The target is protein-ribulosamine 3-kinase, or a portion of it. Its site comprises a helical surface, an adjoining loop and a strand whose backbone can pair with a binder. All structures and binding outcomes described here come from computational prediction, and none has been measured experimentally.

Target sequence: MEQLLRAQLHTKTLRAFGSSGGGCISEGYAYYTDTGPVFVKVNRRAQARQMFEGEMASLEALRNTGLVRVPKPMKVIDLPGGGAVFVMEHLKMKSLGRLWGGGC

The starting design, an 85-residue minibinder: LYYLKIILKQGKDIYVTLEVVDEDGNVLKSKEVKLPSKNNGISDMQAGIDEDGNPVLNPDIVPRDPNKPYSYKEGEVLVPIPDAQ

Modelled complex:
């Protein structure tokens, strides 16, 4: 995965930081890159690209409201063994609550 | 002191309503967004503040803190905006 990220993001620097976490659907990783910190979501299921493309469209729609900050979506990348990764802006935040849509 | 009320409704489609409310509950601004439901890209979102106090929505990318309260209501979160201008 890291070699793919370096190639697709055109970055020589890819240094993991913070805590990596797994949900039941996706895993998340933060990296420093040549152009700044990014957050990477990984999903190895066959529908991963479609899910991430929907998430990207949703983030753009929320951002366009001008009322709330969301991570800027950057790229969806197919994994050679199946699944995809979704790269976005890394936002540092304090969580105050969670909106439940369906869980795992 | 103002709040951003974030209301998520999920049925056939996903709708997010963003309301700026005052301490008396008056709605000063309101916008509604229809999100793509076909690909199920947003099922879980964290609402909160960035380092500057700006309201933030992050899709499930912040580790869950089991000691913090979750939702204040089903499908609804209030985020304070202490310096709203």
């Amino acid at each position: 995965m890291e070699q793919l990220l370096r190639a697709q993001l055109h970055t020589k620097t890819l240094r993991a930081f913070g805590s990596s976490g797994g949900g039941c659907i996706s895993e998340g990783y933060a990296y420093y890159t040549d152009t700044g910190p990014v957050f990477v979501k990984v999903n190895r299921r066959a529908q991963a690209r479609q899910m991430f493309e929907g998430e990207m469209a949703s983030l753009e729609a929320l951002r366009n409201t001008g009322l709330v900050r969301v991570p800027k979506p950057m790229k969806v990348i197919d994994l050679p063994g199946g699944g995809a990764v979704f790269v976005m802006e890394h936002l540092k935040m304090k969580s105050l609550g969670r909106l439940w849509g369906g869980g795992c | 002191l103002y709040y951003l009320k974030i209301i998520l409704k999920q049925g056939k489609d996903i709708y997010v309503t963003l309301e700026v409310v005052d301490e008396d509950g008056n709605v000063l601004k309101s916008k509604e967004v229809k999100l793509p439901s076909k690909n199920n890209g947003i099922s879980d979102m964290q609402a909160g503040i960035d380092e500057d106090g700006n309201p933030v929505l992050n899709p499930d990318i912040v580790p869950r803190d089991p000691n913090k309260p979750y939702s204040y209501k089903e499908g609804e979160v209030l985020v304070p905006i202490p310096d709203a201008q």

The binder pairs its fourth strand with the target's Lys94 to Leu99 and its fifth with the target's Arg69. Several of its nonpolar side chains rest on the target helix around Ser58 and Leu62, and on the loop at Leu67. Each variant is built on and compared with the reference, the best design so far, which is initially the starting design.

The first variant changes the binder's Val56 to Ala, Asn58 to Leu and Pro59 to Phe. On the target, Val56 touches Arg69 and Met93, Asn58 touches Pro71 and Met93, and Pro59 touches Leu59 and Pro71. Predicted affinity is higher, and this variant becomes the reference. Ala56 and Leu58 keep the old partners, while Phe59 lies against the target's Ser58, Leu59 and Leu62 and makes a backbone hydrogen bond to its Lys41. Better nonpolar packing is a plausible cause, though no single substitution can be credited.

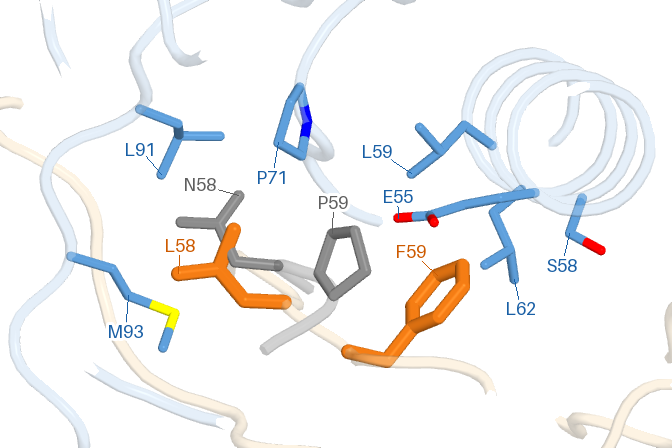
Binder Pro59 to Phe and Asn58 to Leu near target Leu59, Leu62, Pro71 and Met93, with old side chains gray, new ones orange and target residues blue. Here and below, any dashes link polar atoms that lie close in one sampled model; the text follows the consensus of the predictions, so the two can differ.

Next, the binder's Leu4 goes to Phe, Val20 to Pro and Gly48 to Glu. Leu4 rests on target Leu67 and Val68, Val20 grazes Leu67, and Gly48 skims target Met93 to Leu96. This variant is far inferior by the score. Phe4 keeps its partners, Pro20 has no stable contact, and Glu48 meets target Met93. Proline may disrupt its strand, or glutamate may crowd the paired backbones.

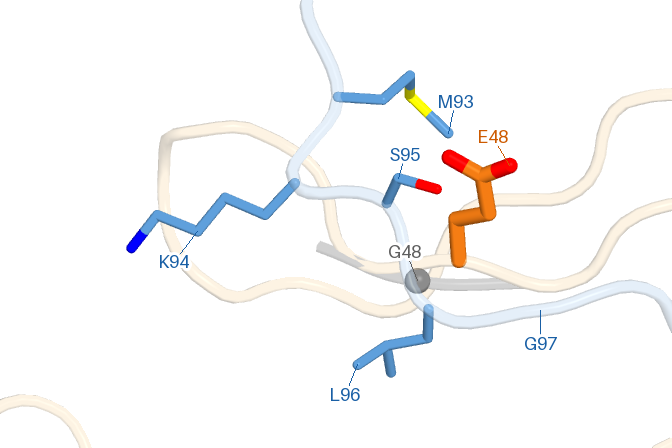
Binder Gly48 to Glu beside target Met93 through Gly97.

The binder's Phe59, lying on target Ser58, Leu59 and Leu62, is changed to Tyr. Predicted affinity is essentially unchanged, so Phe stays. The new ring still covers both leucines and touches target Glu55 in place of Ser58, suggesting that the hydroxyl is tolerated but adds little.

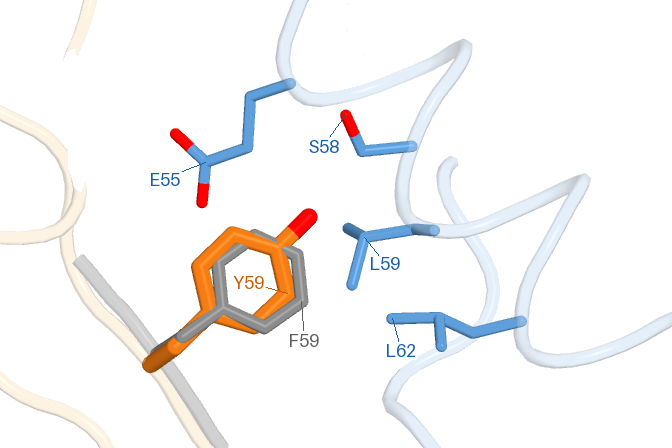
Binder Phe59 to Tyr with target Glu55, Ser58, Leu59 and Leu62.

Another single substitution takes binder Ile61, which contacts target Met51 and Glu55, to Leu. The variant is superior by the score and replaces the reference. Leu61 settles on target Gly54 and Glu55. Glycine leaves an open patch on a helix, and leucine, branching farther from its backbone than isoleucine, probably fits that patch better.

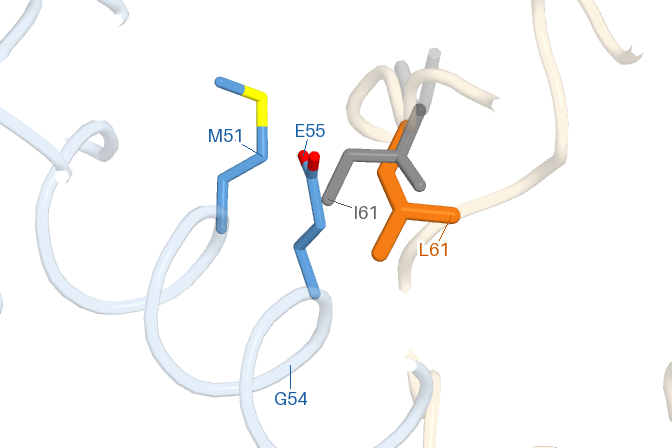
Binder Ile61 to Leu near target Met51, Gly54 and Glu55.

The binder's Leu18 is then changed to Trp, Pro36 to Ser and Leu57 to Asp. Leu18 covers target Thr65, Leu67 and Val68, and Pro36 sits on target Ala57 and Ser58. Leu57 touches target Leu62 and pairs its backbone with Arg69. Predicted affinity is much lower, and the model cannot place the binder reliably. Burying a charge beside target Leu62 could be responsible, as could the bulk of tryptophan.

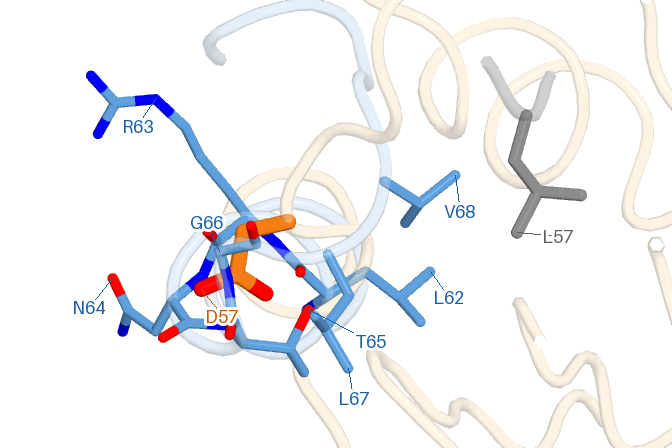
Binder Leu57 to Asp, overlaid on the reference pose, near target Leu62, Leu67 and Val68.

One variant combines binder Ala56 to Val with Phe59 to Leu. In the reference, Ala56 touches target Arg69 and Met93, while Phe59 spans target Glu55, Ser58, Leu59 and Leu62. The pair is inferior by the score. Val56 keeps the same neighbors, but the binder's Leu59 packs only against target Leu62. Together with the tolerance for Tyr, this suggests a need for an aromatic ring, although Val56 may contribute.

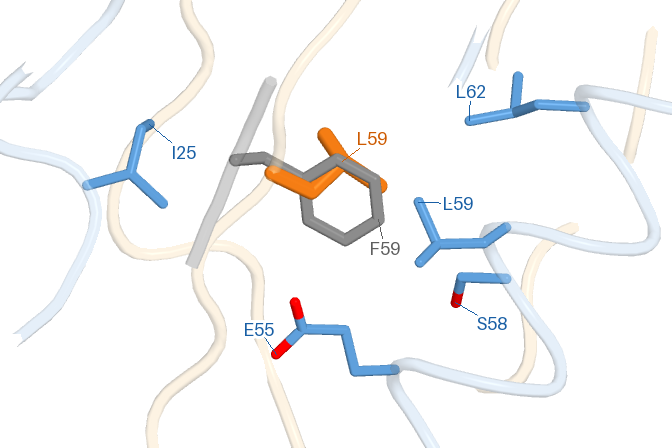
Binder Phe59 to Leu with target Glu55, Ser58, Leu59 and Leu62.

Binder Pro63, on target Gln47 and Met51, is changed to Trp, and Glu76, at the fringe of target Leu99, to Tyr. Predicted affinity is lower. Trp63 additionally reaches target Gln50 and Tyr76 stays peripheral, but binder Met45 loses its backbone bond to target Trp100. The large ring may shift the binder at the expense of strand pairing.

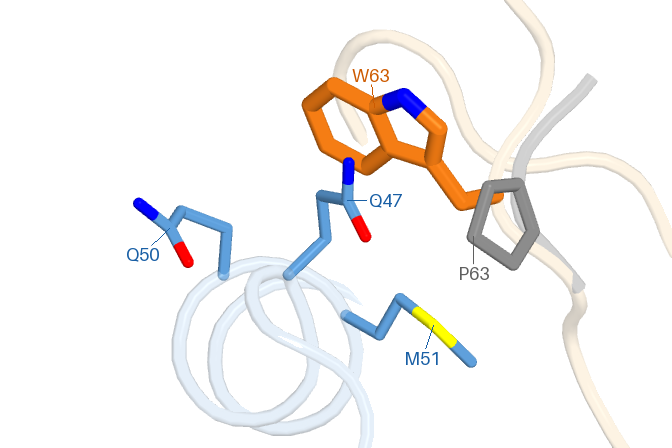
Binder Pro63 to Trp beside target Gln47, Gln50 and Met51.

The next substitutions are binder Leu4 to Tyr, Lys31 to Asn and Ile42 to Val. Leu4 lies on target Leu67 and Val68, and Ile42 on target Trp100. Lys31 touches target Thr65 and Leu67 and hydrogen bonds to the Thr65 backbone. By the score, the result is far inferior. Val42 keeps its partner, Asn31 retains only Leu67, and Tyr4 makes no lasting contact. A weakened hold on the target loop is a likely explanation.

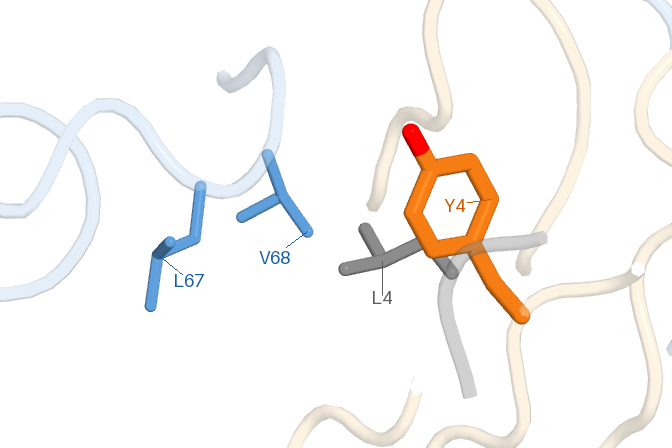
Binder Leu4 to Tyr near target Leu67 and Val68.

Binder Leu8, against target Leu99, goes to Glu, while Leu35, against target Ser58 and Leu62, goes to Ile. Predicted affinity is much lower. Glu8 touches and hydrogen bonds to target Trp100 but leaves Leu99, and Ile35 no longer reaches Leu62. The new polar bond apparently cannot repay the lost leucine packing.

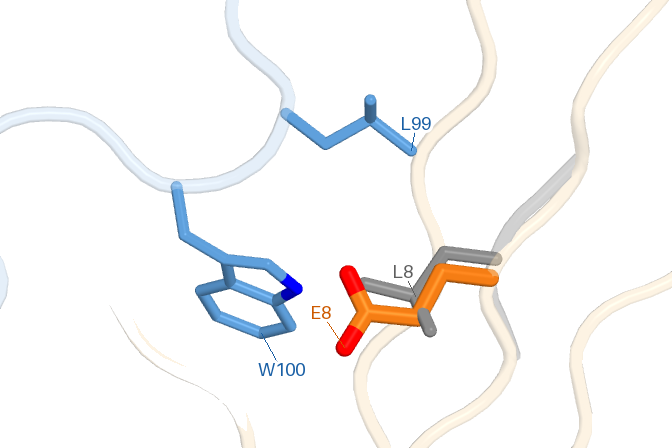
Binder Leu8 to Glu with target Leu99 and Trp100.

Binder Pro36, on target Ala57 and Ser58, is changed to Val, together with Glu76, which grazes target Leu99, to Asn. This combination is inferior by the score. Asn76 remains marginal. Val36 contacts target Gly54 and Ala57 and forms a backbone hydrogen bond to Ser58, while binder Leu61 loses Gly54. Valine may be displacing a useful contact.

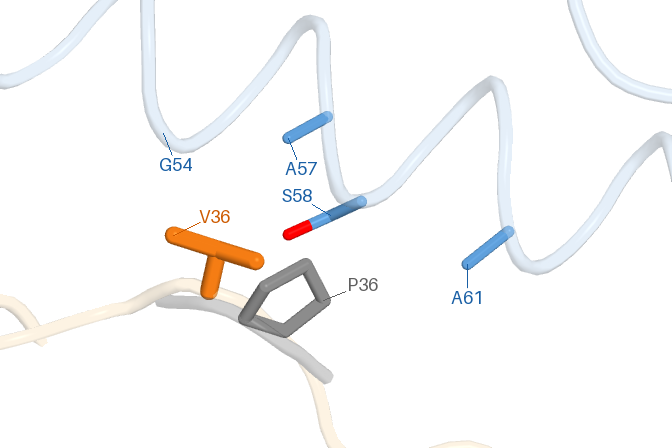
Binder Pro36 to Val by target Gly54, Ala57, Ser58 and Ala61.

A related variant pairs binder Pro36 to Val with Glu76 to Gln, starting from the same contacts. Predicted affinity is again lower. Val36 behaves as before, and Leu61 again leaves target Gly54. The repetition points toward the loss of proline, which may stiffen the binder's loop, but both variants also remove the charge of Glu76.

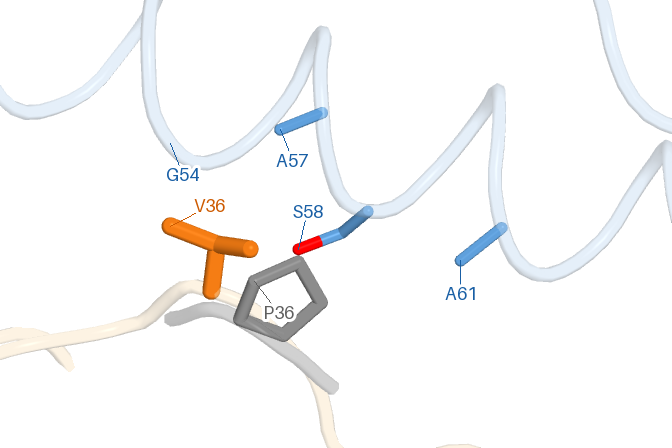
Binder Pro36 to Val, in the Gln76 variant, by target Gly54, Ala57 and Ser58.

Binder Lys31, which touches target Thr65 and Leu67 and bonds to the Thr65 backbone, is now changed alone, to Val. The score is about the same, and the reference stands. Val31 contacts only Leu67, so the hydrogen bond seems dispensable.

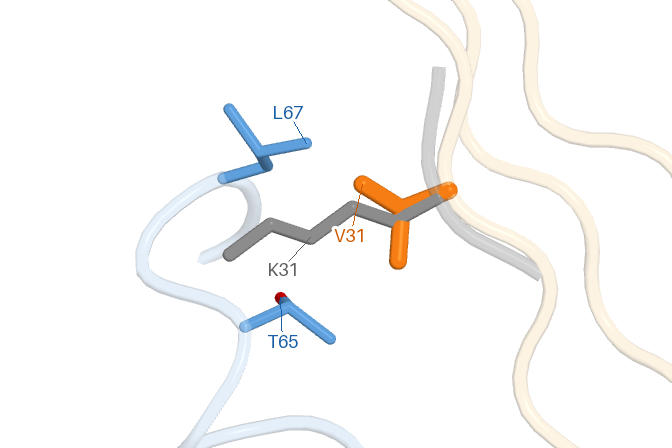
Binder Lys31 to Val with target Thr65 and Leu67.

Changing the same binder Lys31 to Gln also leaves predicted affinity roughly level, and Lys is retained. Gln31 touches only target Thr65. The position appears permissive, which suggests that Asn31 was not the main liability in the earlier triple substitution.

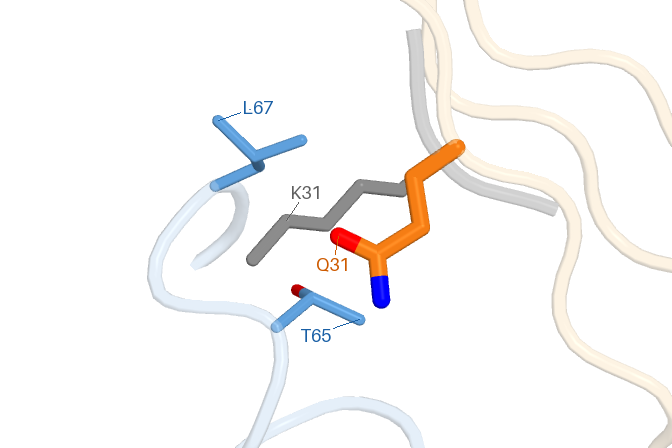
Binder Lys31 to Gln with target Thr65 and Leu67.

Binder Glu51, which rests against target Lys92, is changed to Lys. The variant is inferior by the score. Lys51 has almost no contact with Lys92, as expected if like charges repel. Glutamate probably helps here even though the reference shows no salt bridge.

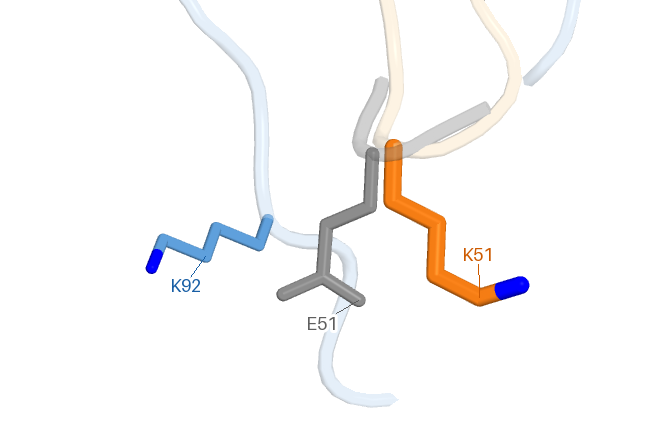
Binder Glu51 to Lys beside target Lys92.

Binder Asp60 forms a salt bridge with target Lys41 while lying near the like charge of target Glu55. Changing it to Leu gives a much lower predicted affinity. Leu60 only brushes target Ile25 and Lys41. The salt bridge evidently outweighs any repulsion from Glu55, and leucine finds little packing to replace it.

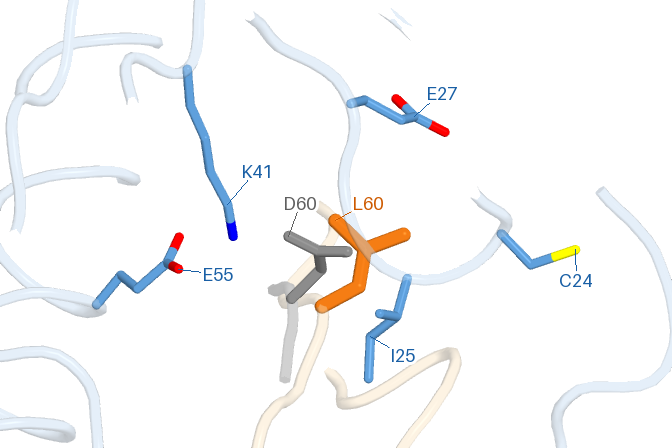
Binder Asp60 to Leu near target Ile25, Lys41 and Glu55.

Binder Asp50 goes to Glu and Pro55 to Glu. Both engage target Arg69, Asp50 through a salt bridge and Pro55 through a backbone hydrogen bond. The result is far inferior by the score. Glu50 preserves the salt bridge, but the binder's Glu55 loses the backbone bond and scarcely meets Arg69. Proline may hold this segment in shape for pairing, though it is not tested separately.

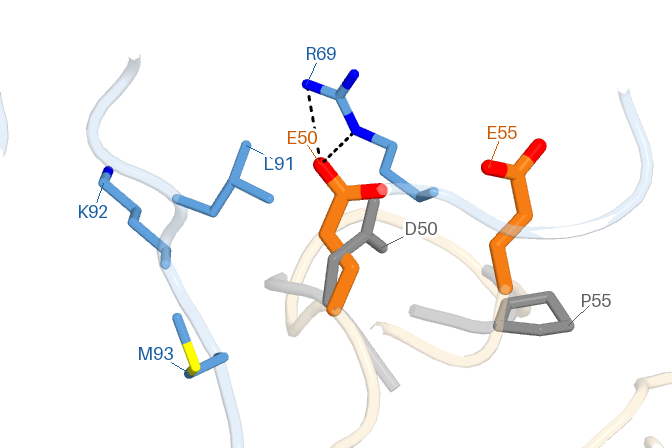
Binder Asp50 to Glu and Pro55 to Glu around target Arg69, Leu91 and Lys92.

Binder Gln46, which hydrogen bonds to target Ser95 and touches Arg98, is changed to Arg, and Lys73, on target Trp100, to Phe. Predicted affinity is higher, making this the new reference. Phe73 lies against Trp100, while Arg46 gives up the hydrogen bond and sits on Arg98 despite their like charges. Aromatic packing is the more obvious explanation, but the two effects cannot be separated.

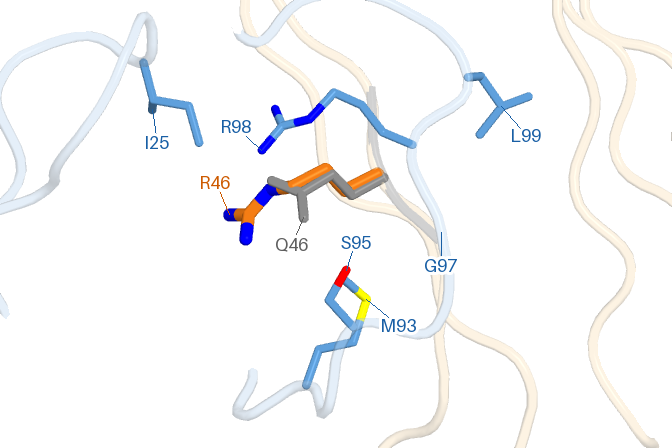
Binder Gln46 to Arg near target Ser95, Gly97 and Arg98.

Binder Asp50, the salt-bridge partner of target Arg69, is changed alone to Phe. Predicted affinity is lower. The ring lies against target Arg69 and Leu91, but this packing seems worth less than the charge pair it replaces.

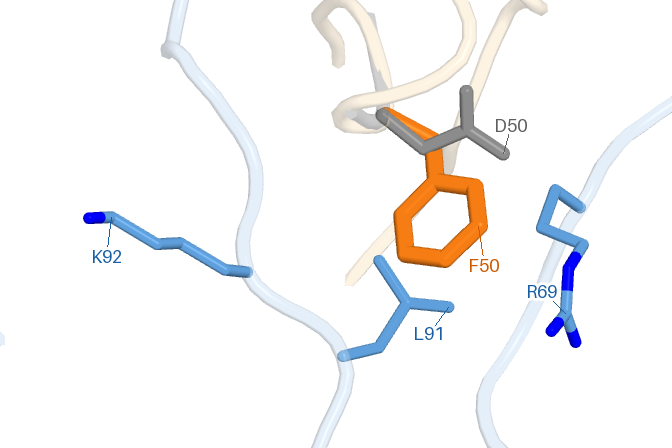
Binder Asp50 to Phe with target Arg69, Leu91 and Lys92.

Binder Leu4 is changed to Tyr, Val33 to Leu and Leu35 to Ile. On the target, Leu4 touches Leu67 and Val68, Val33 touches Ala61 and Leu62, and Leu35 touches Ser58 and Leu62. The variant is inferior by the score. Leu33 and Ile35 keep those partners, whereas Tyr4 again lacks a stable contact. Tyrosine is therefore the likelier cause, although Ile35 also appeared in an earlier inferior variant.

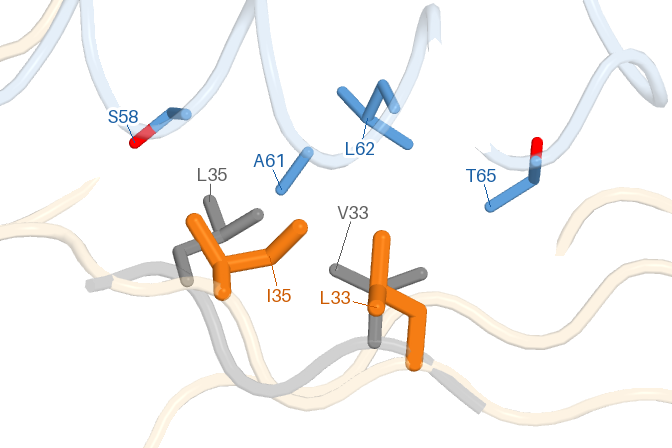
Binder Val33 to Leu and Leu35 to Ile on target Ser58, Ala61 and Leu62.

The best design carries Gln46 to Arg, Val56 to Ala, Asn58 to Leu, Pro59 to Phe, Ile61 to Leu and Lys73 to Phe. Its predicted affinity is much higher than that of the starting design, and its interface is modelled with confidence.

Its sequence: LYYLKIILKQGKDIYVTLEVVDEDGNVLKSKEVKLPSKNNGISDMRAGIDEDGNPALLFDLVPRDPNKPYSYFEGEVLVPIPDAQ

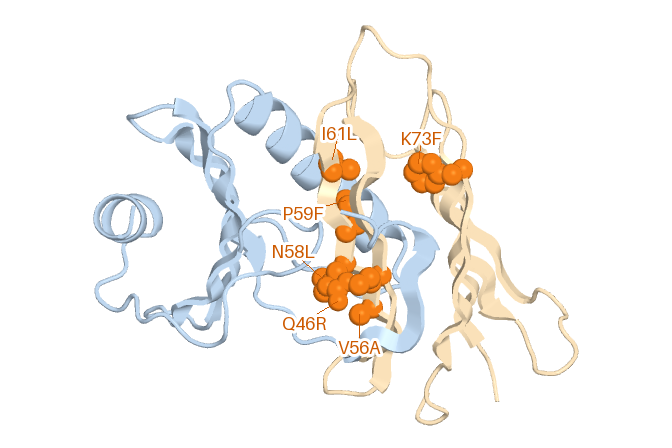
The final complex, with the target pale blue, the binder pale orange and the substituted side chains as orange spheres.

For this target, the predictions favor backbone pairing supported by nonpolar packing. Binder Met45, Ala47 and Ile49 pair with the target strand from Lys94 to Trp100, while Pro55 and Leu57 pair with target Arg69. Against the helix, the favored binder residues are Phe or Tyr at 59 and Leu at 61. Ala56, Leu58, Arg46 and Phe73 are supported only as parts of combinations.

The clearest preferences for charge are acidic: binder Asp60 facing target Lys41, Asp50 facing Arg69 and Glu51 facing Lys92. Binder position 31, in contrast, accepts Lys, Val or Gln.

The predictions disfavor replacing those acids with nonpolar or basic side chains. Less certainly, since the evidence comes from combined substitutions, they also disfavor aromatic rings at binder position 4, charges in place of Leu8 or Leu57, and removal of the prolines at 36, 55 and 63.